Biochemist: Our target is the gamma subunit of glutaconyl-CoA decarboxylase from the Terrabacteria group, possibly just one domain: MEIKARIPGTIVAINVKPGDTVKARDNLGTMEAMKMEQPIPCPKDGVVKDVLVSVGDKVKSGAVLFTIE

The starting design is a 94-residue minibinder: SRKELLKKVFLEALKASKKNKKKVIKKNGIYLFPVTAKDDETGDELKFSIVFEYDKEYDVKFLYVYRPLDSGLTQEEFDELNSLANENADEDFN

The two are predicted to dock like this:
Amino acid sequence: MEIKARIPGTIVAINVKPGDTVKARDNLGTMEAMKMEQPIPCPKDGVVKDVLVSVGDKVKSGAVLFTIE
Amino acid sequence: SRKELLKKVFLEALKASKKNKKKVIKKNGIYLFPVTAKDDETGDELKFSIVFEYDKEYDVKFLYVYRPLDSGLTQEEFDELNSLANENADEDFN
């Protein structure tokens, strides 16, 4: 499962690493877009497979941020 | 305290957002209810938005908080608001 950016923005925090167990609604990190900080919620239970971004990265709409298995 | 004020303001705003759905701003399938509060002890203005999102793919309702860059909230306060929002995410949205 791919967690994608809905709008362009900048990654300001990452709360998880590969191998972490996560639950639906867990906060995976924080993104700044349109001058607002917003959480990146996890849509389902799983285990983090990849973290594809780093703090400070600028991402476009549709960029894959995390993968969950 | 500031934490008790924020909790009270959040819960009142959440109740108001469910009662007055016409005041909820819809953008790109996300519903926002902007909230402002004033801490009368400090004079600080506090700003955040309650955010409602339904993910049809996973059949999950999200309730969380955005904050503007000038929110007046500490990181701890912002995190606590999101934790409180997550606790209330299983309530019905109409």

How does it sit?

Structural biologist: All structures and binding effects here are computed, and would need experiments to confirm them. The binder's fourth strand runs along the target, with backbone hydrogen bonds from K61, R67 and nearby L69 to target R25, E37 and K35, respectively. Binder F62 nestles against target R25, P41, C42 and P43, while binder E53, R67 and D90 form salt bridges.

Biochemist: In the first round, does swapping in F62V and A89G make the binder hold more tightly or more loosely?

Structural biologist: Far more loosely, by prediction, with no reliable placement. Valine may be too small to replace the F62 ring, but glycine could also loosen the loop beside target R25.

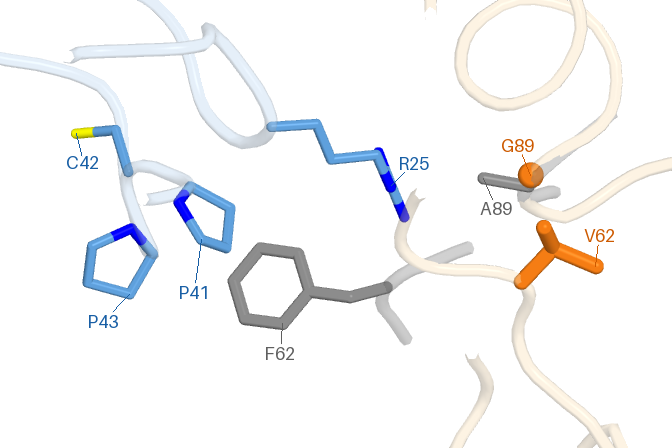
F62V and A89G overlaid on the earlier pose near target R25, P41, C42 and P43, with old side chains gray, new ones orange and target residues blue. These views use one predicted model apiece and draw its polar contacts as dashes; the text follows the consensus of the predictions, so the two can differ.

Biochemist: K61W with N86E would impair recognition. True?

Structural biologist: True, predicted recognition suffers greatly. Both original residues contact target R25, K61 through its backbone. No convincing bound arrangement emerges, so contacts cannot say which swap is responsible.

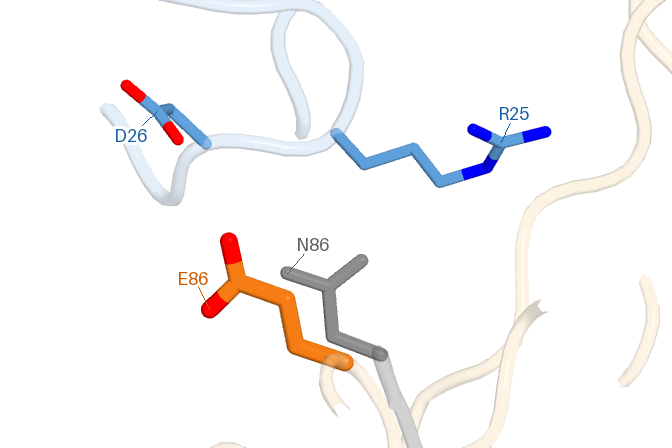
N86E beside target R25 and D26.

Biochemist: Do L32R and Y64M strengthen or weaken the complex?

Structural biologist: They greatly strengthen the modelled complex, and this becomes the running best. Binder R32 reaches target M36, where leucine has no steady contact. Flexible M64 keeps tyrosine's contacts with target P39 and P41, although binder Y66 loses its hydrogen bond to target Q38. Either swap could supply the gain.

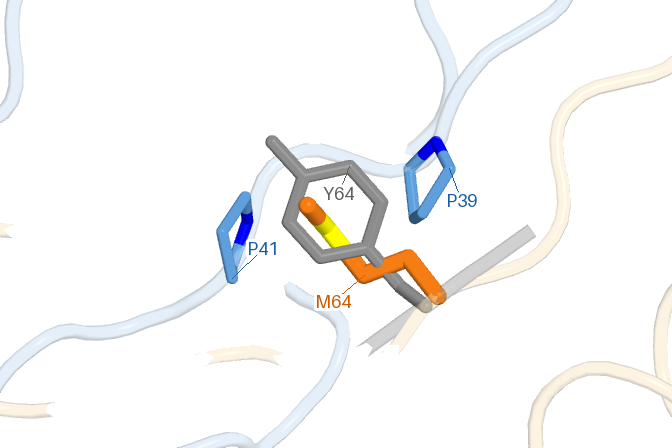
Y64M beside target P39 and P41.

Biochemist: What would you anticipate from Y66I with F78T?

Structural biologist: A decline in predicted binding. Binder position 66 keeps target M36 and Q38 but loses P39, and position 78 lets go of target E37. The smaller side chains seem to lack the rings' reach.

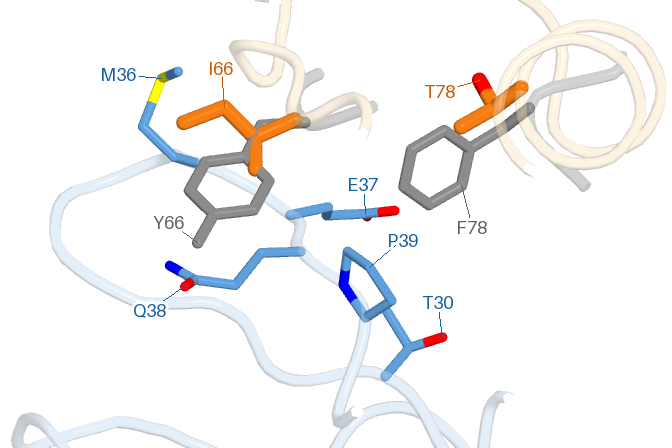
Y66I and F78T near target M36, E37, Q38 and P39.

Biochemist: Would E53S with R67M bind more weakly than the running best, or more strongly?

Structural biologist: Probably neither; the predictions are roughly equal, and neither swap is kept. The salt bridges to target R6 and E37 vanish, but M67 retains the backbone bond to E37, and binder N86 gains one to the backbone of target R25. Those charge pairs look dispensable.

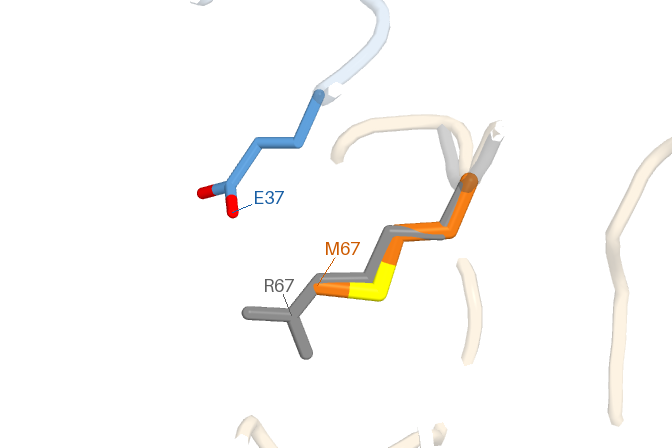
R67M beside target E37.

Biochemist: Is binding tighter or looser with F62S and R67M?

Structural biologist: Much looser in the prediction, with no dependable fit. Since R67M is tolerated in the previous round, I suspect small, polar serine cannot replace the ring against target P41 and P43.

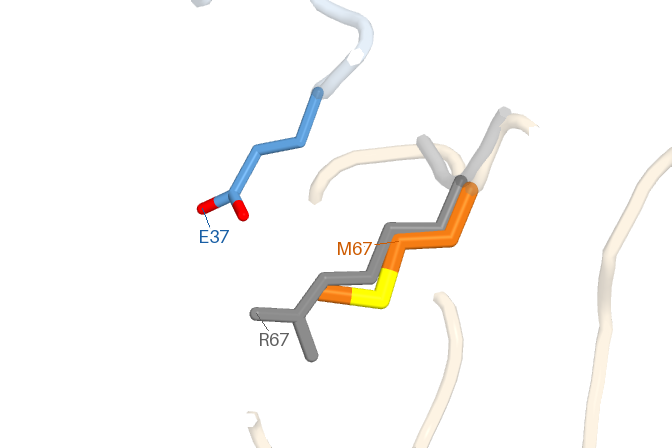
R67M with target E37.

Biochemist: L69T with N86D would impair recognition. True?

Structural biologist: True, as modelled. Binder T69 keeps the backbone bond to target K35 but loses leucine's contact with E32. Target R25 only grazes D86 and loses binder A89, so the added negative charge apparently fails to compensate for lost packing.

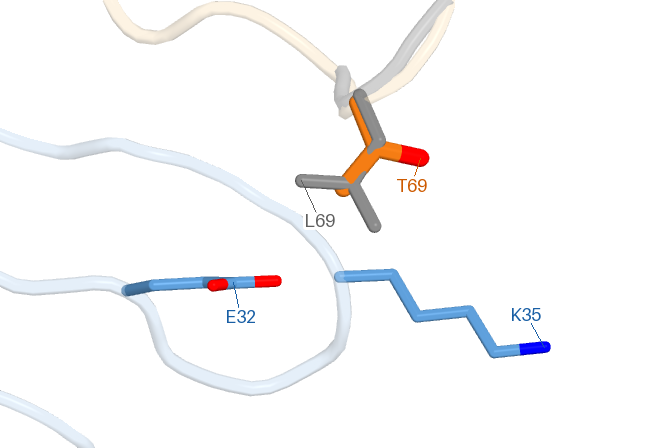
L69T beside target E32 and K35.

Biochemist: Do V60E and P68V strengthen the complex or weaken it?

Structural biologist: They are predicted to weaken it. Binder E60 keeps target P43 but loses valine's contact with R25, while position 68 still just brushes target K35 and M36. Position 60 may need a nonpolar surface more than a complementary charge.

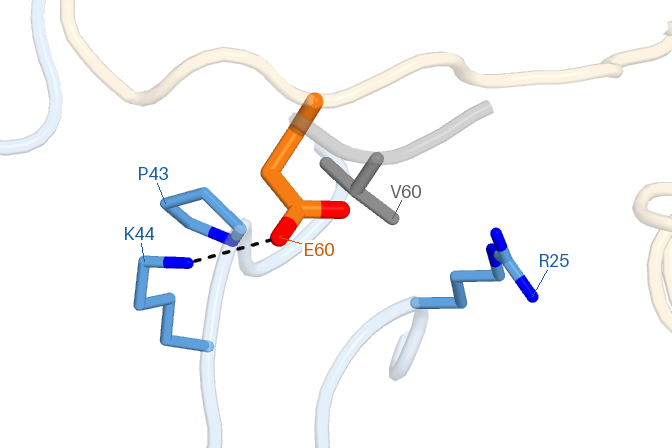
V60E near target R25, P43 and K44.

Biochemist: What do you expect from V60I with F78W?

Structural biologist: A computed improvement, so both join the running best. Binder I60 retains target R25 and P43. Where phenylalanine meets only target E37, the broader tryptophan spans T30, E37, Q38 and P39. Binder N86 also gains a hydrogen bond to the backbone of target R25. Wider coverage plausibly helps, though neither swap is isolated.

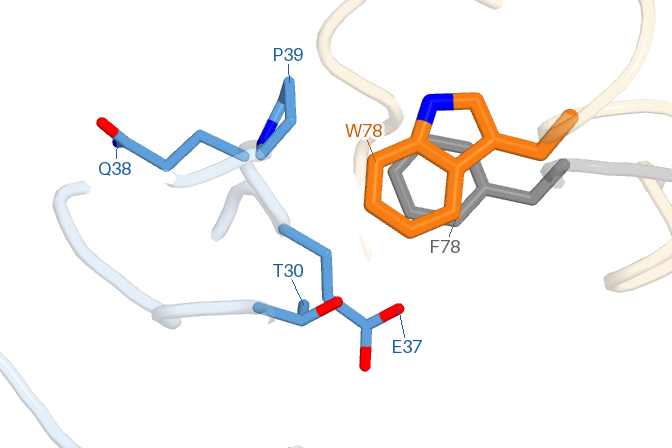
F78W beside target T30, E37, Q38 and P39.

Biochemist: Would binding be weaker or stronger with R32Q and W78F?

Structural biologist: Weaker, the prediction says. Binder Q32 loses arginine's contact with target M36, and position 78 shrinks back to target E37 alone. Both losses could matter.

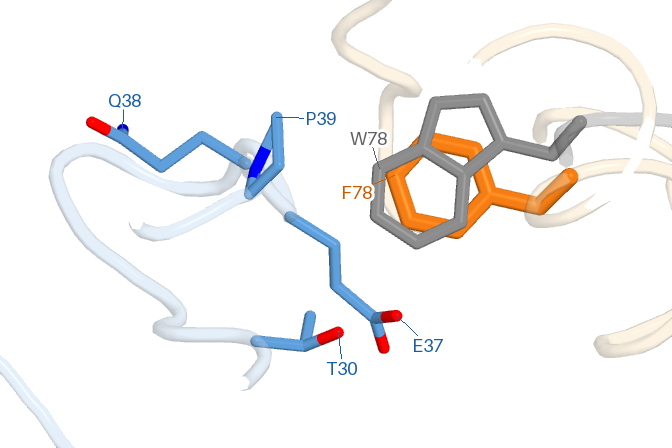
W78F beside target T30, E37, Q38 and P39.

Biochemist: Does P68A with L73I bind more tightly or more loosely?

Structural biologist: More loosely, as computed. Position 68 still skims target K35 and M36, and neither residue at 73 steadily touches the target. Binder N86 loses its hydrogen bond to target R25, so the effect may be indirect.

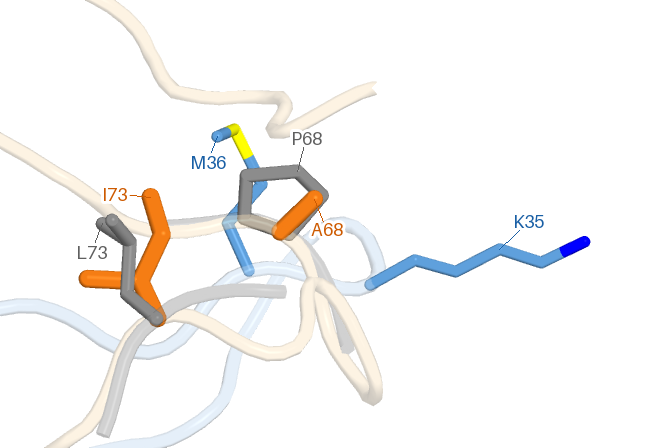
P68A and L73I with target K35 and M36.

Biochemist: Y58N with A89V would impair recognition. True?

Structural biologist: Not true; predicted recognition improves, and both carry forward. Binder N58 keeps target P43 but gives up M1 and K44. V89, like alanine, rests against target R25, which loses its packing with binder N86 and its salt bridge with D90. Valine may fit the arginine's hydrocarbon stem better, but the contacts don't explain the gain.

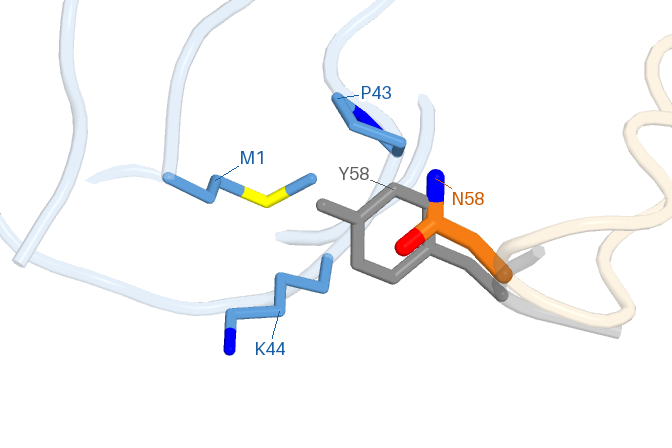
Y58N near target M1, P43 and K44.

Biochemist: Do P68A and S83K strengthen or weaken the complex?

Structural biologist: They weaken it in the model. Position 68 keeps its glancing contacts, and 83 has no steady ones before or after, so the interface offers no clear reason.

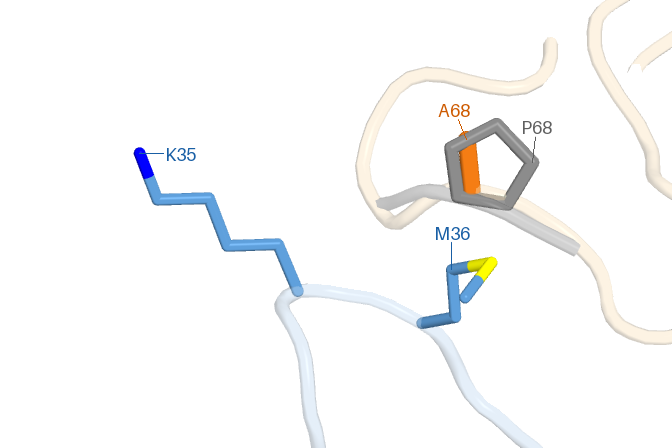
P68A beside target K35 and M36.

Biochemist: What would you anticipate from I25L with P68A?

Structural biologist: A steep predicted decline. Binder position 25 stays off the interface, 68 remains marginal, and L69 even gains contact with target E37. Every variant replacing P68 fares worse, so proline's rigidity may help shape the strand, though it is never changed alone. I25L might additionally disturb the fold.

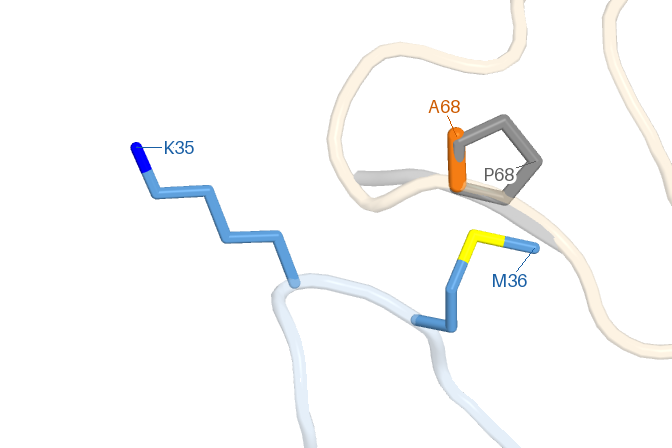
P68A with target K35 and M36.

Biochemist: Would R67K with V89K bind more weakly or more strongly?

Structural biologist: Far more weakly, by prediction. K67 preserves the backbone bond and salt bridge to target E37. K89, however, puts a positive charge beside target R25, while binder N58 and I60 lose target P43, and I60 also loses R25. Repulsion is a plausible cause.

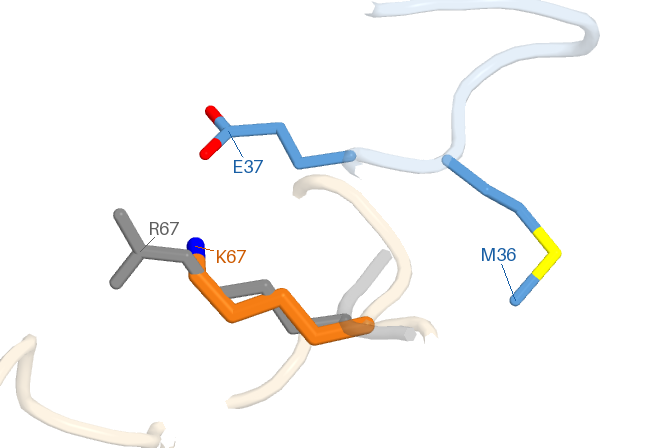
R67K beside target M36 and E37.

Biochemist: Is the hold tighter or looser with M64I and N86S?

Structural biologist: Looser, as modelled. Binder I64 still meets target P39 and P41, while S86 loses asparagine's faint touch on target R25. Branched isoleucine may fit less comfortably than methionine, but these small contact changes settle little.

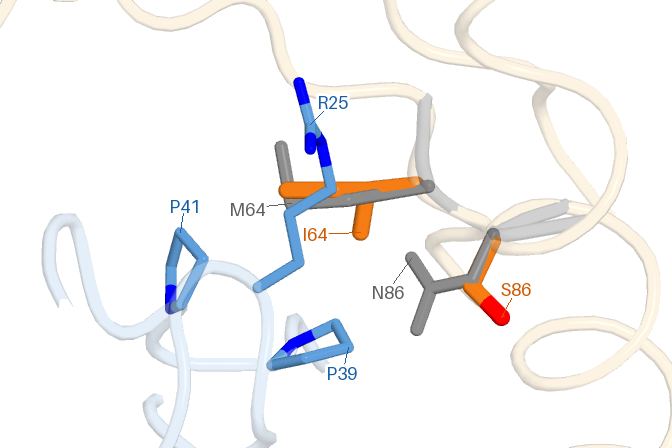
M64I and N86S near target R25, P39 and P41.

Biochemist: V65L with V89R would impair recognition. True?

Structural biologist: True, severely so in the prediction, which finds no trustworthy placement. In the running best, V65 only brushes target P39, and V89 lies against target R25. Another positive charge at 89 suggests repulsion again, although V65L may contribute.

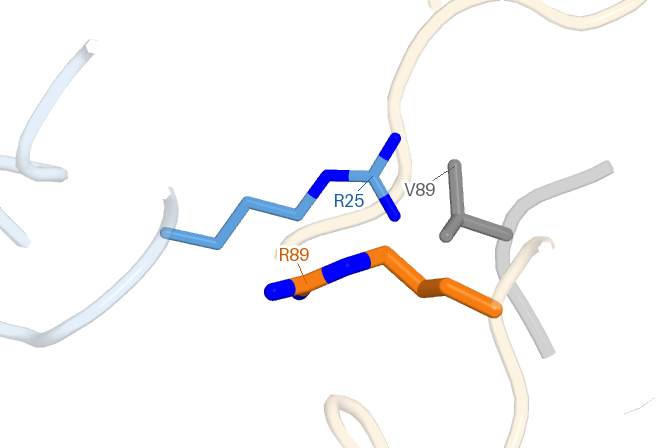
V89R beside target R25.

Biochemist: Which design is best overall?

Structural biologist: The one carrying L32R, Y58N, V60I, Y64M, F78W and A89V. Its interface is confidently modelled, and it is predicted to bind far better than the start: SRKELLKKVFLEALKASKKNKKKVIKKNGIYRFPVTAKDDETGDELKFSIVFEYDKENDIKFLMVYRPLDSGLTQEEWDELNSLANENVDEDFN

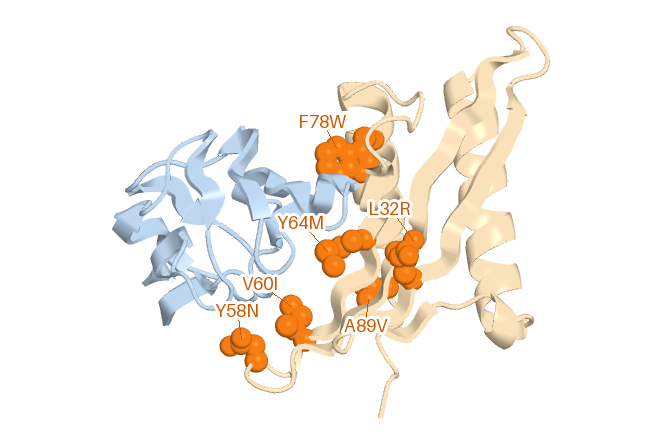
The final complex, with the target pale blue, the binder pale orange and side chains that differ from the start as orange spheres.

Biochemist: So what does this target want from a binder?

Structural biologist: The predictions favor backbone bonds from binder positions 61, 67 and 69, surrounded by broad packing. That means aromatic rings at 62 and 66, tryptophan at 78, methionine at 64, leucine at 69, and arginine at 32 reaching target M36. Beside target R25, they favor nonpolar isoleucine at 60 and valine at 89. Asparagine suffices at 58, and the salt bridges from 53 and 67 appear optional.

Because the swaps come in pairs, these individual preferences are inferences. The predictions argue against shrinking binder F62, replacing P68, putting acids at 60 or 86, or placing a positive charge at 89, next to target R25.